# Minibinder design review: a phasin family protein

The target is a phasin family protein from Halomonas caseinilytica.

Target sequence: MQDKMIDAFNEQAREFFTPMRKLNALMLDNMERVTQYQLEAMKRYSQMGTSRLRDASDVSDAESMRDFGTRQVEMMTELSNLMLEDARAMSEMSLRFKSELERLYGESGQTPEAMSEEAGTSGDAGPAKATSQASRKRS

Starting binder sequence: PMEFAKAHVRSDIIIAIGLATRFSKKKKKAGGAKKKELEEIIESLKKIIKTNREFLEELDKAEN

Computed backbone of the complex, before any changes:
Amino acid sequence: MQDKMIDAFNEQAREFFTPMRKLNALMLDNMERVTQYQLEAMKRYSQMGTSRLRDASDVSDAESMRDFGTRQVEMMTELSNLMLEDARAMSEMSLRFKSELERLYGESGQTPEAMSEEAGTSGDAGPAKATSQASRKRS
Amino acid sequence: PMEFAKAHVRSDIIIAIGLATRFSKKKKKAGGAKKKELEEIIESLKKIIKTNREFLEELDKAEN
Repeated sequence: MQDKMIDAFNEQAREFFTPMRKLNALMLDNMERVTQYQLEAMKRYSQMGTSRLRDASDVSDAESMRDFGTRQVEMMTELSNLMLEDARAMSEMSLRFKSELERLYGESGQTPEAMSEEAGTSGDAGPAKATSQASRKRS
Repeated sequence: PMEFAKAHVRSDIIIAIGLATRFSKKKKKAGGAKKKELEEIIESLKKIIKTNREFLEELDKAEN
């Protein structure tokens, strides 16, 4: 009798905590992915800066100044392209995160109550949000 | 990533100003054709500085 009650409690606890653990894992995975991208972007833009310092050290006459100016144009083009790629990558990560949240809700049957009952995070129909306000909200 | 791009543009402005200052000092010691060459280099650097400042303003407007 007592063993059946303990088993029922453990089963109910597992059913409650499993969706919350999946949400936490998903939110942490998204944050790690975004953070890695930001660090790699910072590295790229920093390397562009040190490359320009090296270019500057080579300027000594009109010909090398002309080369510096040509590389300036090339750099501005590359910068503009990188900024577009970064915007696309950030958008894709946001859409992937939203899609993963929607799959989690569909699988668990726990729409916002387990995840965003306590107010949404930004960007979608109450996603990302999701754990309760009372406790485990991460964003 | 926008902030890193803006930081790069600001750094490039500082580099160009440093070059212009260095060449202005060299111009004081130069004469003839070399002085004219240095004046052209300095003017090109001023154009680069202006272009980068305008680009930075456009990036600031894109955030609003």

All structures described here, and every gain, loss or tie, are computed estimates rather than measurements.

## Step 1: D12Y, K34R

With D12Y and K34R, the binder comes out far behind the starting design in the prediction. Its Asp12 forms a salt bridge with target Arg52 and a hydrogen bond to target Gln72, while its Lys34 only grazes the surface. The variant cannot be placed reliably. Losing the negative charge is the likelier cause, though the edits are not separated.

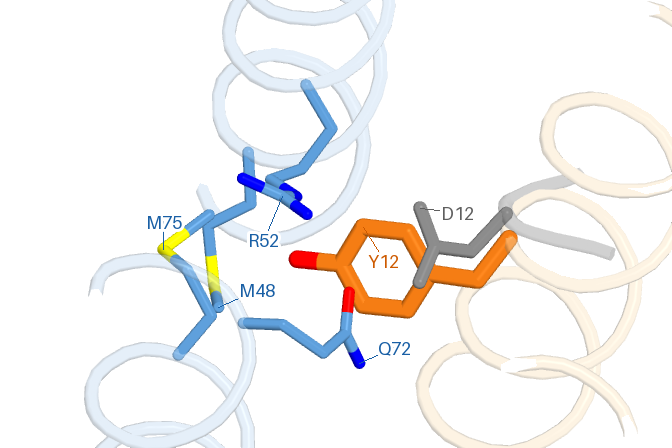
D12Y, with the old side chain in gray, the new one in orange, and target Met48, Arg52, Gln72 and Met75 in blue. Throughout, dashed lines are the polar contacts of just the one model drawn; a bond that most other predictions lack is treated as absent in the text.

## Step 2: L19W

L19W falls far behind in the prediction. Binder Leu19 rests against target Ala56 and Phe68, and with tryptophan there no dependable binding arrangement emerges. The large indole ring probably exceeds the room available.

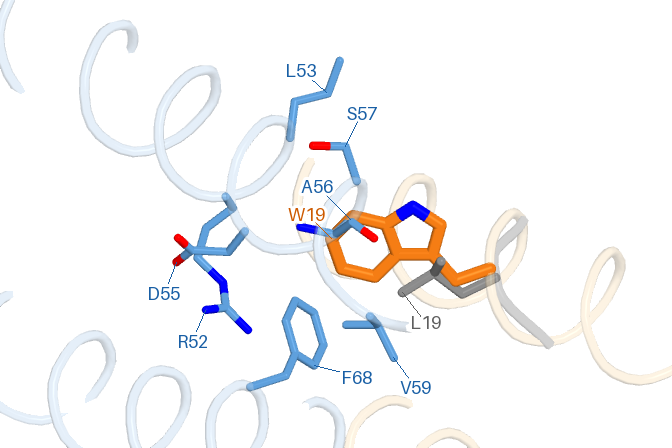
L19W overlaid on the earlier pose, near target Ala56, Val59 and Phe68.

## Step 3: I15V, L45F, L59Y

Together, I15V, L45F and L59Y come out far behind. Binder Ile15 ordinarily meets target Arg52 and Leu53, while the two leucines cover target Met65 and Met83. Aromatic rings may crowd those methionines, but the variant's placement is uncertain and no single edit can be blamed.

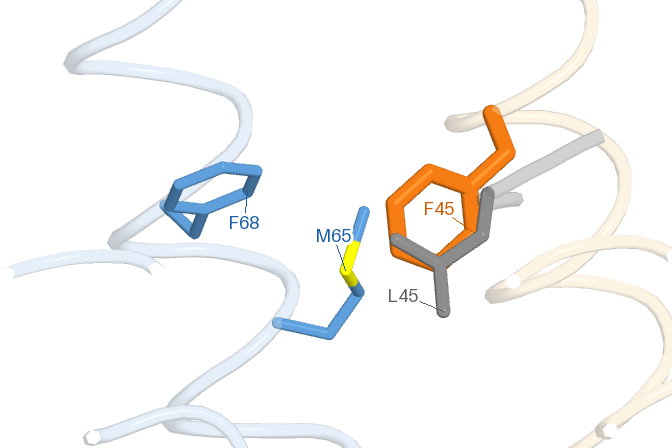
L45F beside target Met65 and Phe68.

## Step 4: P1Y, F4W

The pair P1Y and F4W lands far behind in the prediction. Binder Pro1 and Phe4 share a patch around target Gln38 and Ala41, with the phenyl ring also reaching target Met42 and Tyr45. Enlarging both leaves no convincing complex, possibly because they cannot fit together.

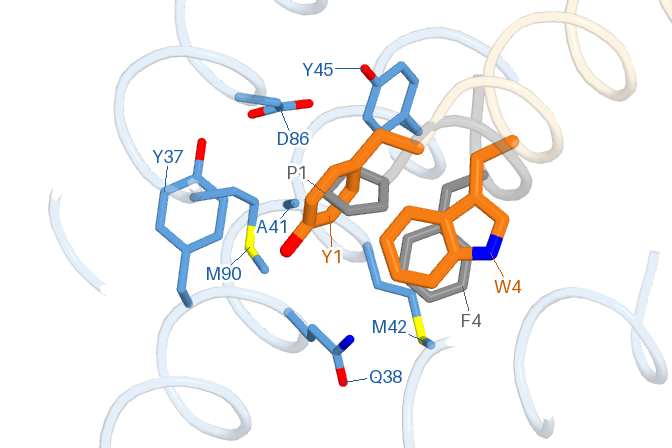
P1Y and F4W with target Tyr37, Gln38, Ala41, Met42 and Tyr45.

## Step 5: F4Y, L19A, F23R

Combining F4Y, L19A and F23R puts the design far behind. The edits add a hydroxyl near target Met42, shorten the side chain covering target Ala56 and Phe68, and bring a charge to target Val59. Each could weaken nonpolar packing, but there is no trustworthy pose to tell them apart.

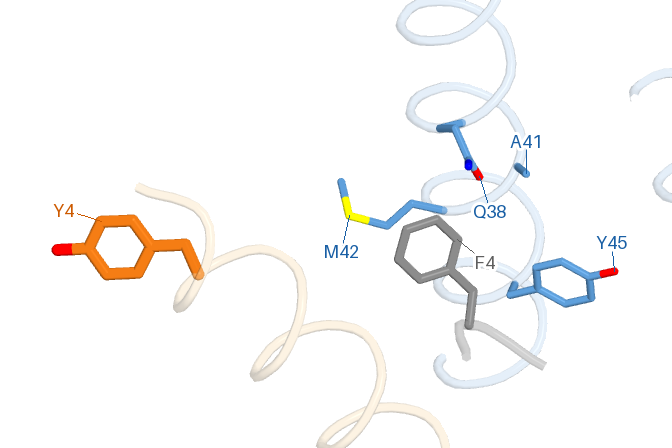
F4Y overlaid on the earlier pose, near target Ala41, Met42 and Tyr45.

## Step 6: A16N

A16N comes out ahead in the prediction and is carried forward. Binder Ala16 has no consistent contact, whereas asparagine reaches target Phe68. The gain plausibly comes from filling a small gap, since even a polar amide can lie against an aromatic ring.

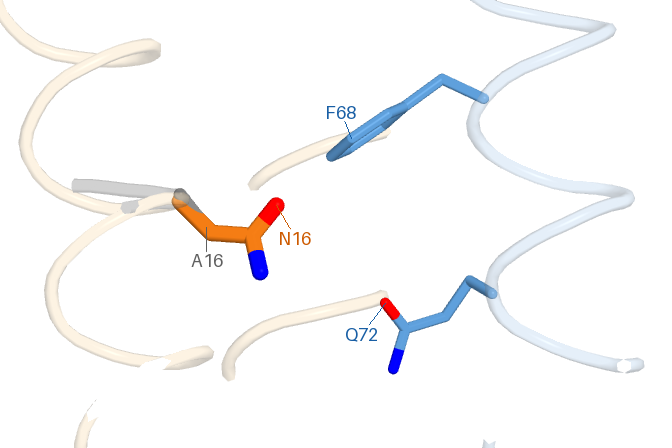
A16N beside target Phe68 and Gln72.

## Step 7: N16L, E37H, N52L

N16L, E37H and N52L leave the binder far behind the best design so far. They replace the new contact with target Phe68 and two hydrogen-bonding residues: binder Glu37 bonds to the backbone of target Ala62, and binder Asn52 to target Gln72 in the starting design. Losing polar anchors may explain why no clear pose remains.

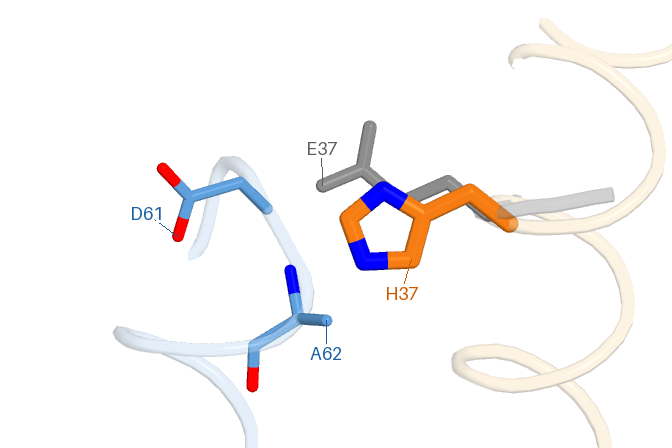
E37H overlaid on the earlier pose, near target Asp61 and Ala62.

## Step 8: D12E

On its own, D12E comes out behind. Glutamate retains the salt bridge and lies against target Arg52, but lacks aspartate's hydrogen bond to target Gln72. Since the charge is unchanged, the extra length seems to fit less well in this version of the binder.

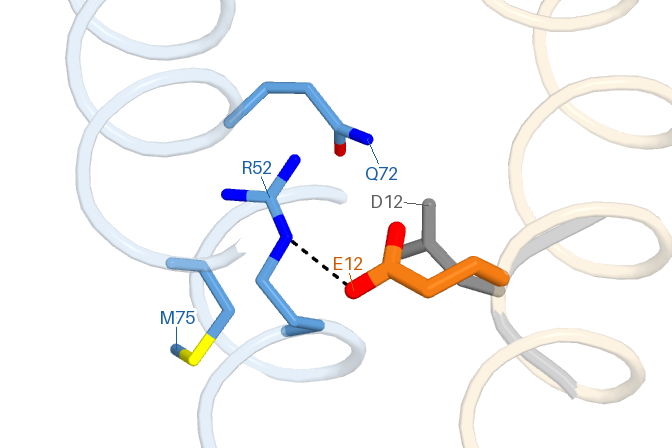
D12E among target Arg52, Gln72 and Met75.

## Step 9: F4M, A5S, K34F

For F4M, A5S and K34F, the predicted result is far behind. Binder Phe4 and Ala5 both touch target Tyr45, and the alanine also meets target Met83, while binder Lys34 is peripheral. A serine hydroxyl may suit this nonpolar patch poorly, but the uncertain pose leaves the cause open.

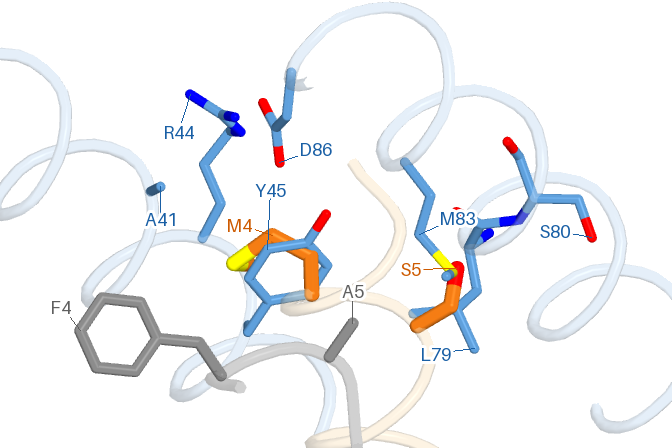
F4M and A5S overlaid on the earlier pose, near target Ala41, Tyr45 and Met83.

## Step 10: A5M

A5M moves ahead in the prediction and is kept. Methionine preserves the contacts with target Tyr45 and Met83 and extends to target Leu82. This added hydrophobic packing apparently outweighs losses elsewhere, including the hydrogen bond from binder Asp12 to target Gln72.

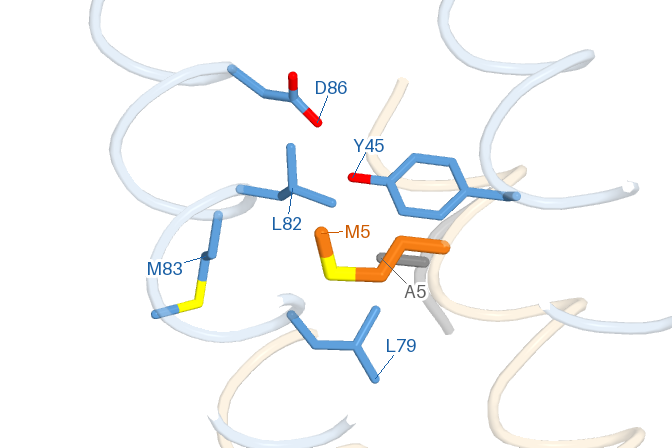
A5M beside target Tyr45, Leu82 and Met83.

## Step 11: L19I

L19I falls behind the best design so far. Isoleucine still touches target Ala56 and Phe68 and adds Val59, and other contacts appear along the binder's first helix. Its second helix, however, loses packing against target Asp61 and Met65. Branching nearer the backbone may shift how the two helices sit.

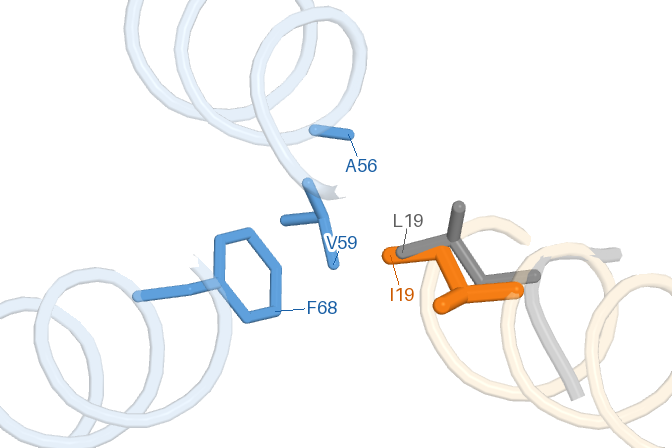
L19I with target Ala56, Val59 and Phe68.

## Step 12: E37T

The single edit E37T comes out far behind in the prediction. Binder Glu37 lies against target Asp61 and Ala62 and hydrogen-bonds to the latter's backbone. The variant has no reliable placement, perhaps because threonine is too short to make that bond and is also less favorable in a helix.

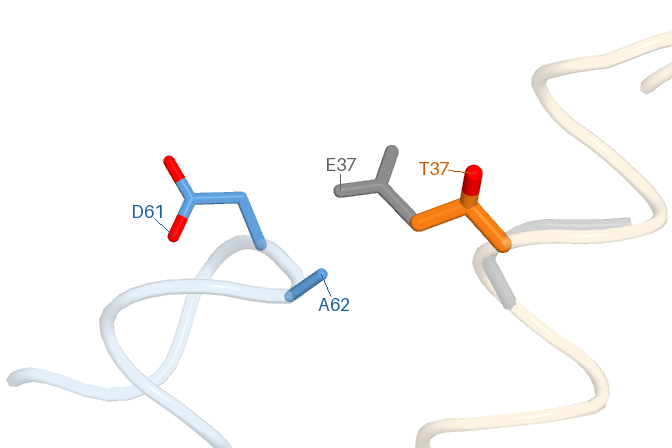
E37T overlaid on the earlier pose, beside target Asp61 and Ala62.

## Step 13: M5P, H8V

M5P and H8V together come out ahead, and both are carried forward. Binder Pro5 keeps target Tyr45 and Met83 and trades Leu82 for Leu79. Binder Val8 gives up histidine's hydrogen bond to the backbone of target Gly49 and settles against target Tyr45 and Leu79. Compact nonpolar residues seem to suit this patch, though neither edit is isolated.

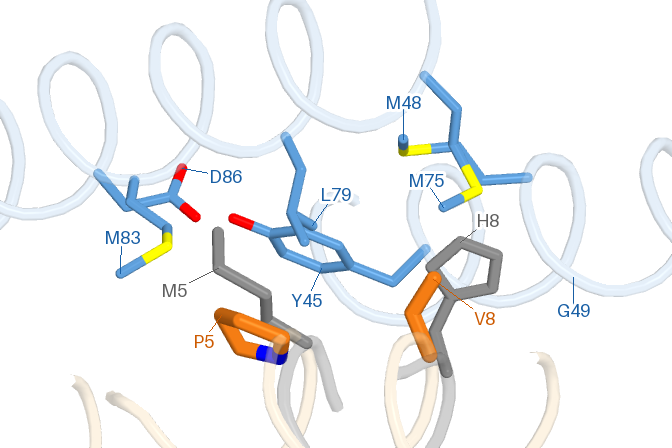
H8V and M5P near target Tyr45, Gly49, Leu79 and Met83.

## Step 14: M2L, N16R, L59K

With M2L, N16R and L59K, the design drops far behind. Binder Met2 and Leu59 both contact target Met83, and binder Asn16 meets target Phe68. Placing two long, charged side chains at these hydrophobic spots is a plausible cost, although the complex is too uncertain to show it.

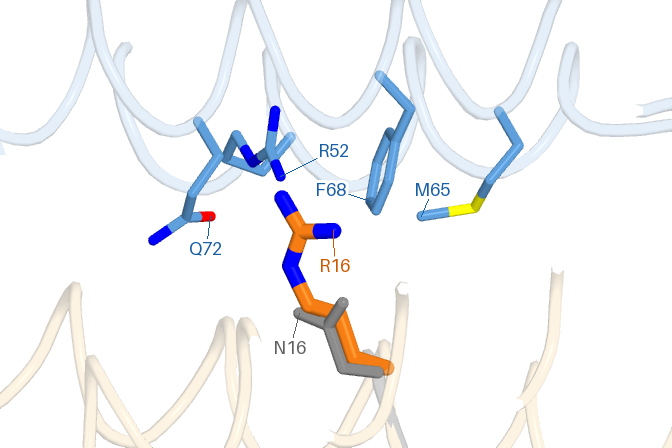
N16R overlaid on the earlier pose, near target Arg52, Met65, Phe68 and Gln72.

## Step 15: F4W, P5L, F55Y

F4W, P5L and F55Y finish far behind in the prediction. Binder Trp4 loses target Ala41, binder Tyr55 loses target Leu79, and the leucine keeps proline's partners. The larger side chains reach nothing new, which suggests a poorer match in shape.

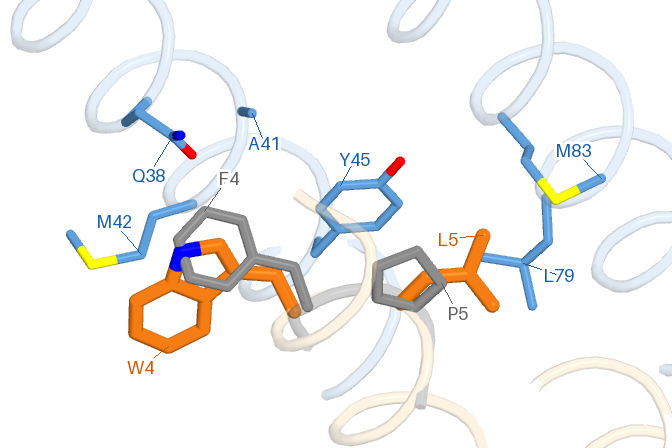
F4W and P5L with target Ala41, Met42, Tyr45, Leu79 and Met83.

## Step 16: P1M, F4Q

P1M with F4Q comes out about level and is not adopted. Binder Met1 reaches target Asp86 and Met90, where proline made little contact at all. Binder Gln4 loses target Ala41 but still touches Met42 and Tyr45, adding a hydrogen bond to the Met42 backbone. These gains and losses may cancel.

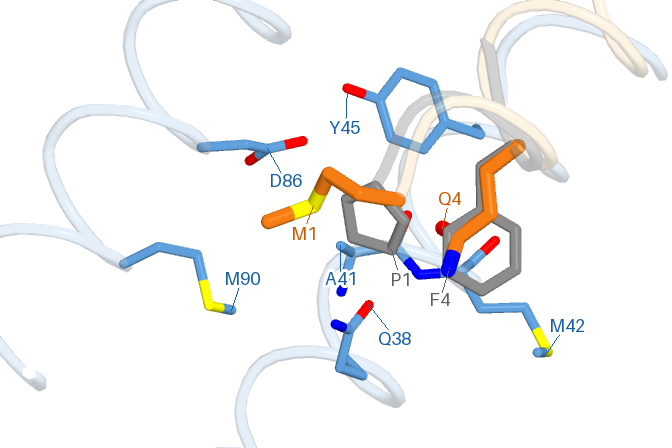
F4Q and P1M near target Met42, Tyr45, Asp86 and Met90.

## Step 17: D12E, L45A, R53K

D12E, L45A and R53K put the design ahead in the prediction, and all three are kept. Binder Glu12 holds the salt bridge to target Arg52 and lies against target Gln72 and Met75. Binder Ala45 surrenders most of leucine's contact with target Met65 and Phe68, and binder position 53 still has no steady partner. Because D12E alone falls behind in step 8, its surroundings probably matter. The contacts do not settle which edit helps.

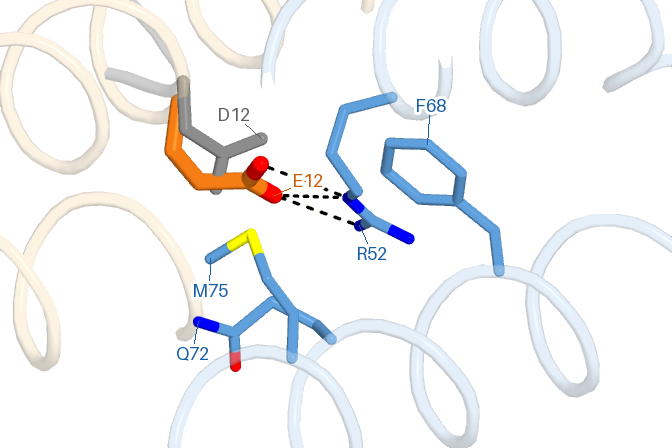
D12E with target Arg52, Phe68, Gln72 and Met75.

## Step 18: I15K, S44F, L59E

The set I15K, S44F and L59E comes out far behind. Binder Lys15 adds a hydrogen bond to the backbone of target Gly49, and binder Phe44 gains target Arg66. Yet charged side chains now lie against target Leu53 and Met83, and the cost of stripping water from them may exceed those gains.

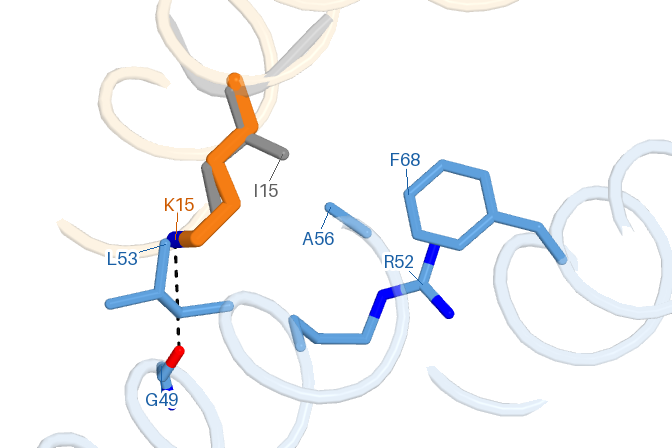
I15K beside target Gly49, Arg52 and Leu53.

## Step 19: V8H, E12D

Restoring two starting residues through V8H and E12D leaves the design behind in the prediction. Histidine trades target Tyr45 and Met75 for Met48, while aspartate keeps the salt bridge but loses target Gln72 and Met75. Reduced packing at either position could account for the decline.

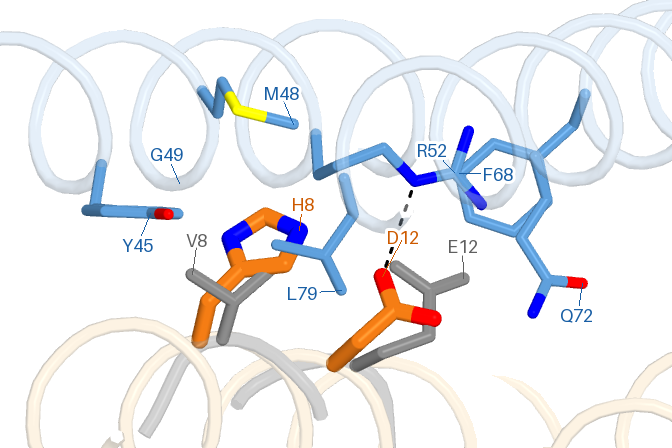
V8H and E12D near target Tyr45, Met48, Arg52, Gln72 and Leu79.

## The best design and what the target wants

The step 17 design is the best overall and comes out far ahead of the start, with a confidently predicted interface. Relative to the start, it carries A5P, H8V, D12E, A16N, L45A and R53K.

Final binder sequence: PMEFPKAVVRSEIIINIGLATRFSKKKKKAGGAKKKELEEIIESAKKIIKTNKEFLEELDKAEN

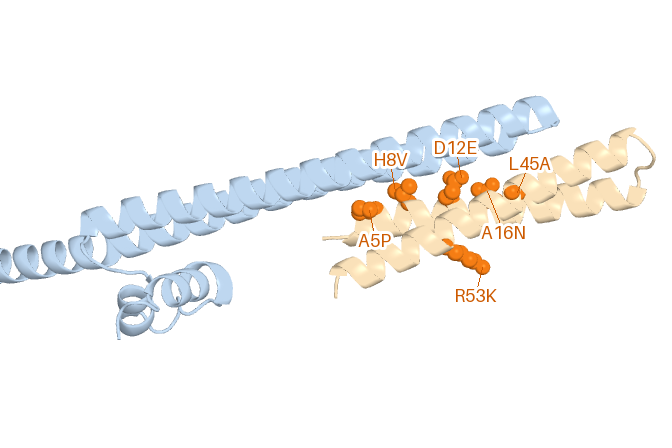
The final complex, with the target pale blue, the binder pale orange and side chains that differ from the start as orange spheres.

The predictions favor closely fitted nonpolar packing with a few polar anchors. On the binder's first helix, Phe4 and the compact Pro5 and Val8 cover the patch around target Tyr45 and Leu79. Binder position 12 favors an acid facing target Arg52, with the better length depending on context. Binder Ile15, Leu19 and Phe23 follow the target from Leu53 to Val59, and leucine at 19 does better than isoleucine or tryptophan. At binder position 16, asparagine is preferred to alanine beside target Phe68.

On the second helix, the predictions favor keeping binder Glu37 for its backbone hydrogen bond to target Ala62, despite the like charge of nearby target Asp61. Binder Ile41, Ile48, Phe55 and Leu59 supply hydrophobic cover for target Met65, Phe68, Met76 and Met83 respectively, though none is tested alone.

The clearest things to avoid are tryptophan at binder position 19 and threonine at 37. Combined edits also argue, less directly, against removing the acid at 12, enlarging the ring at 4, or placing charges against the target's nonpolar patches. Extra contacts alone do not guarantee stronger predicted binding.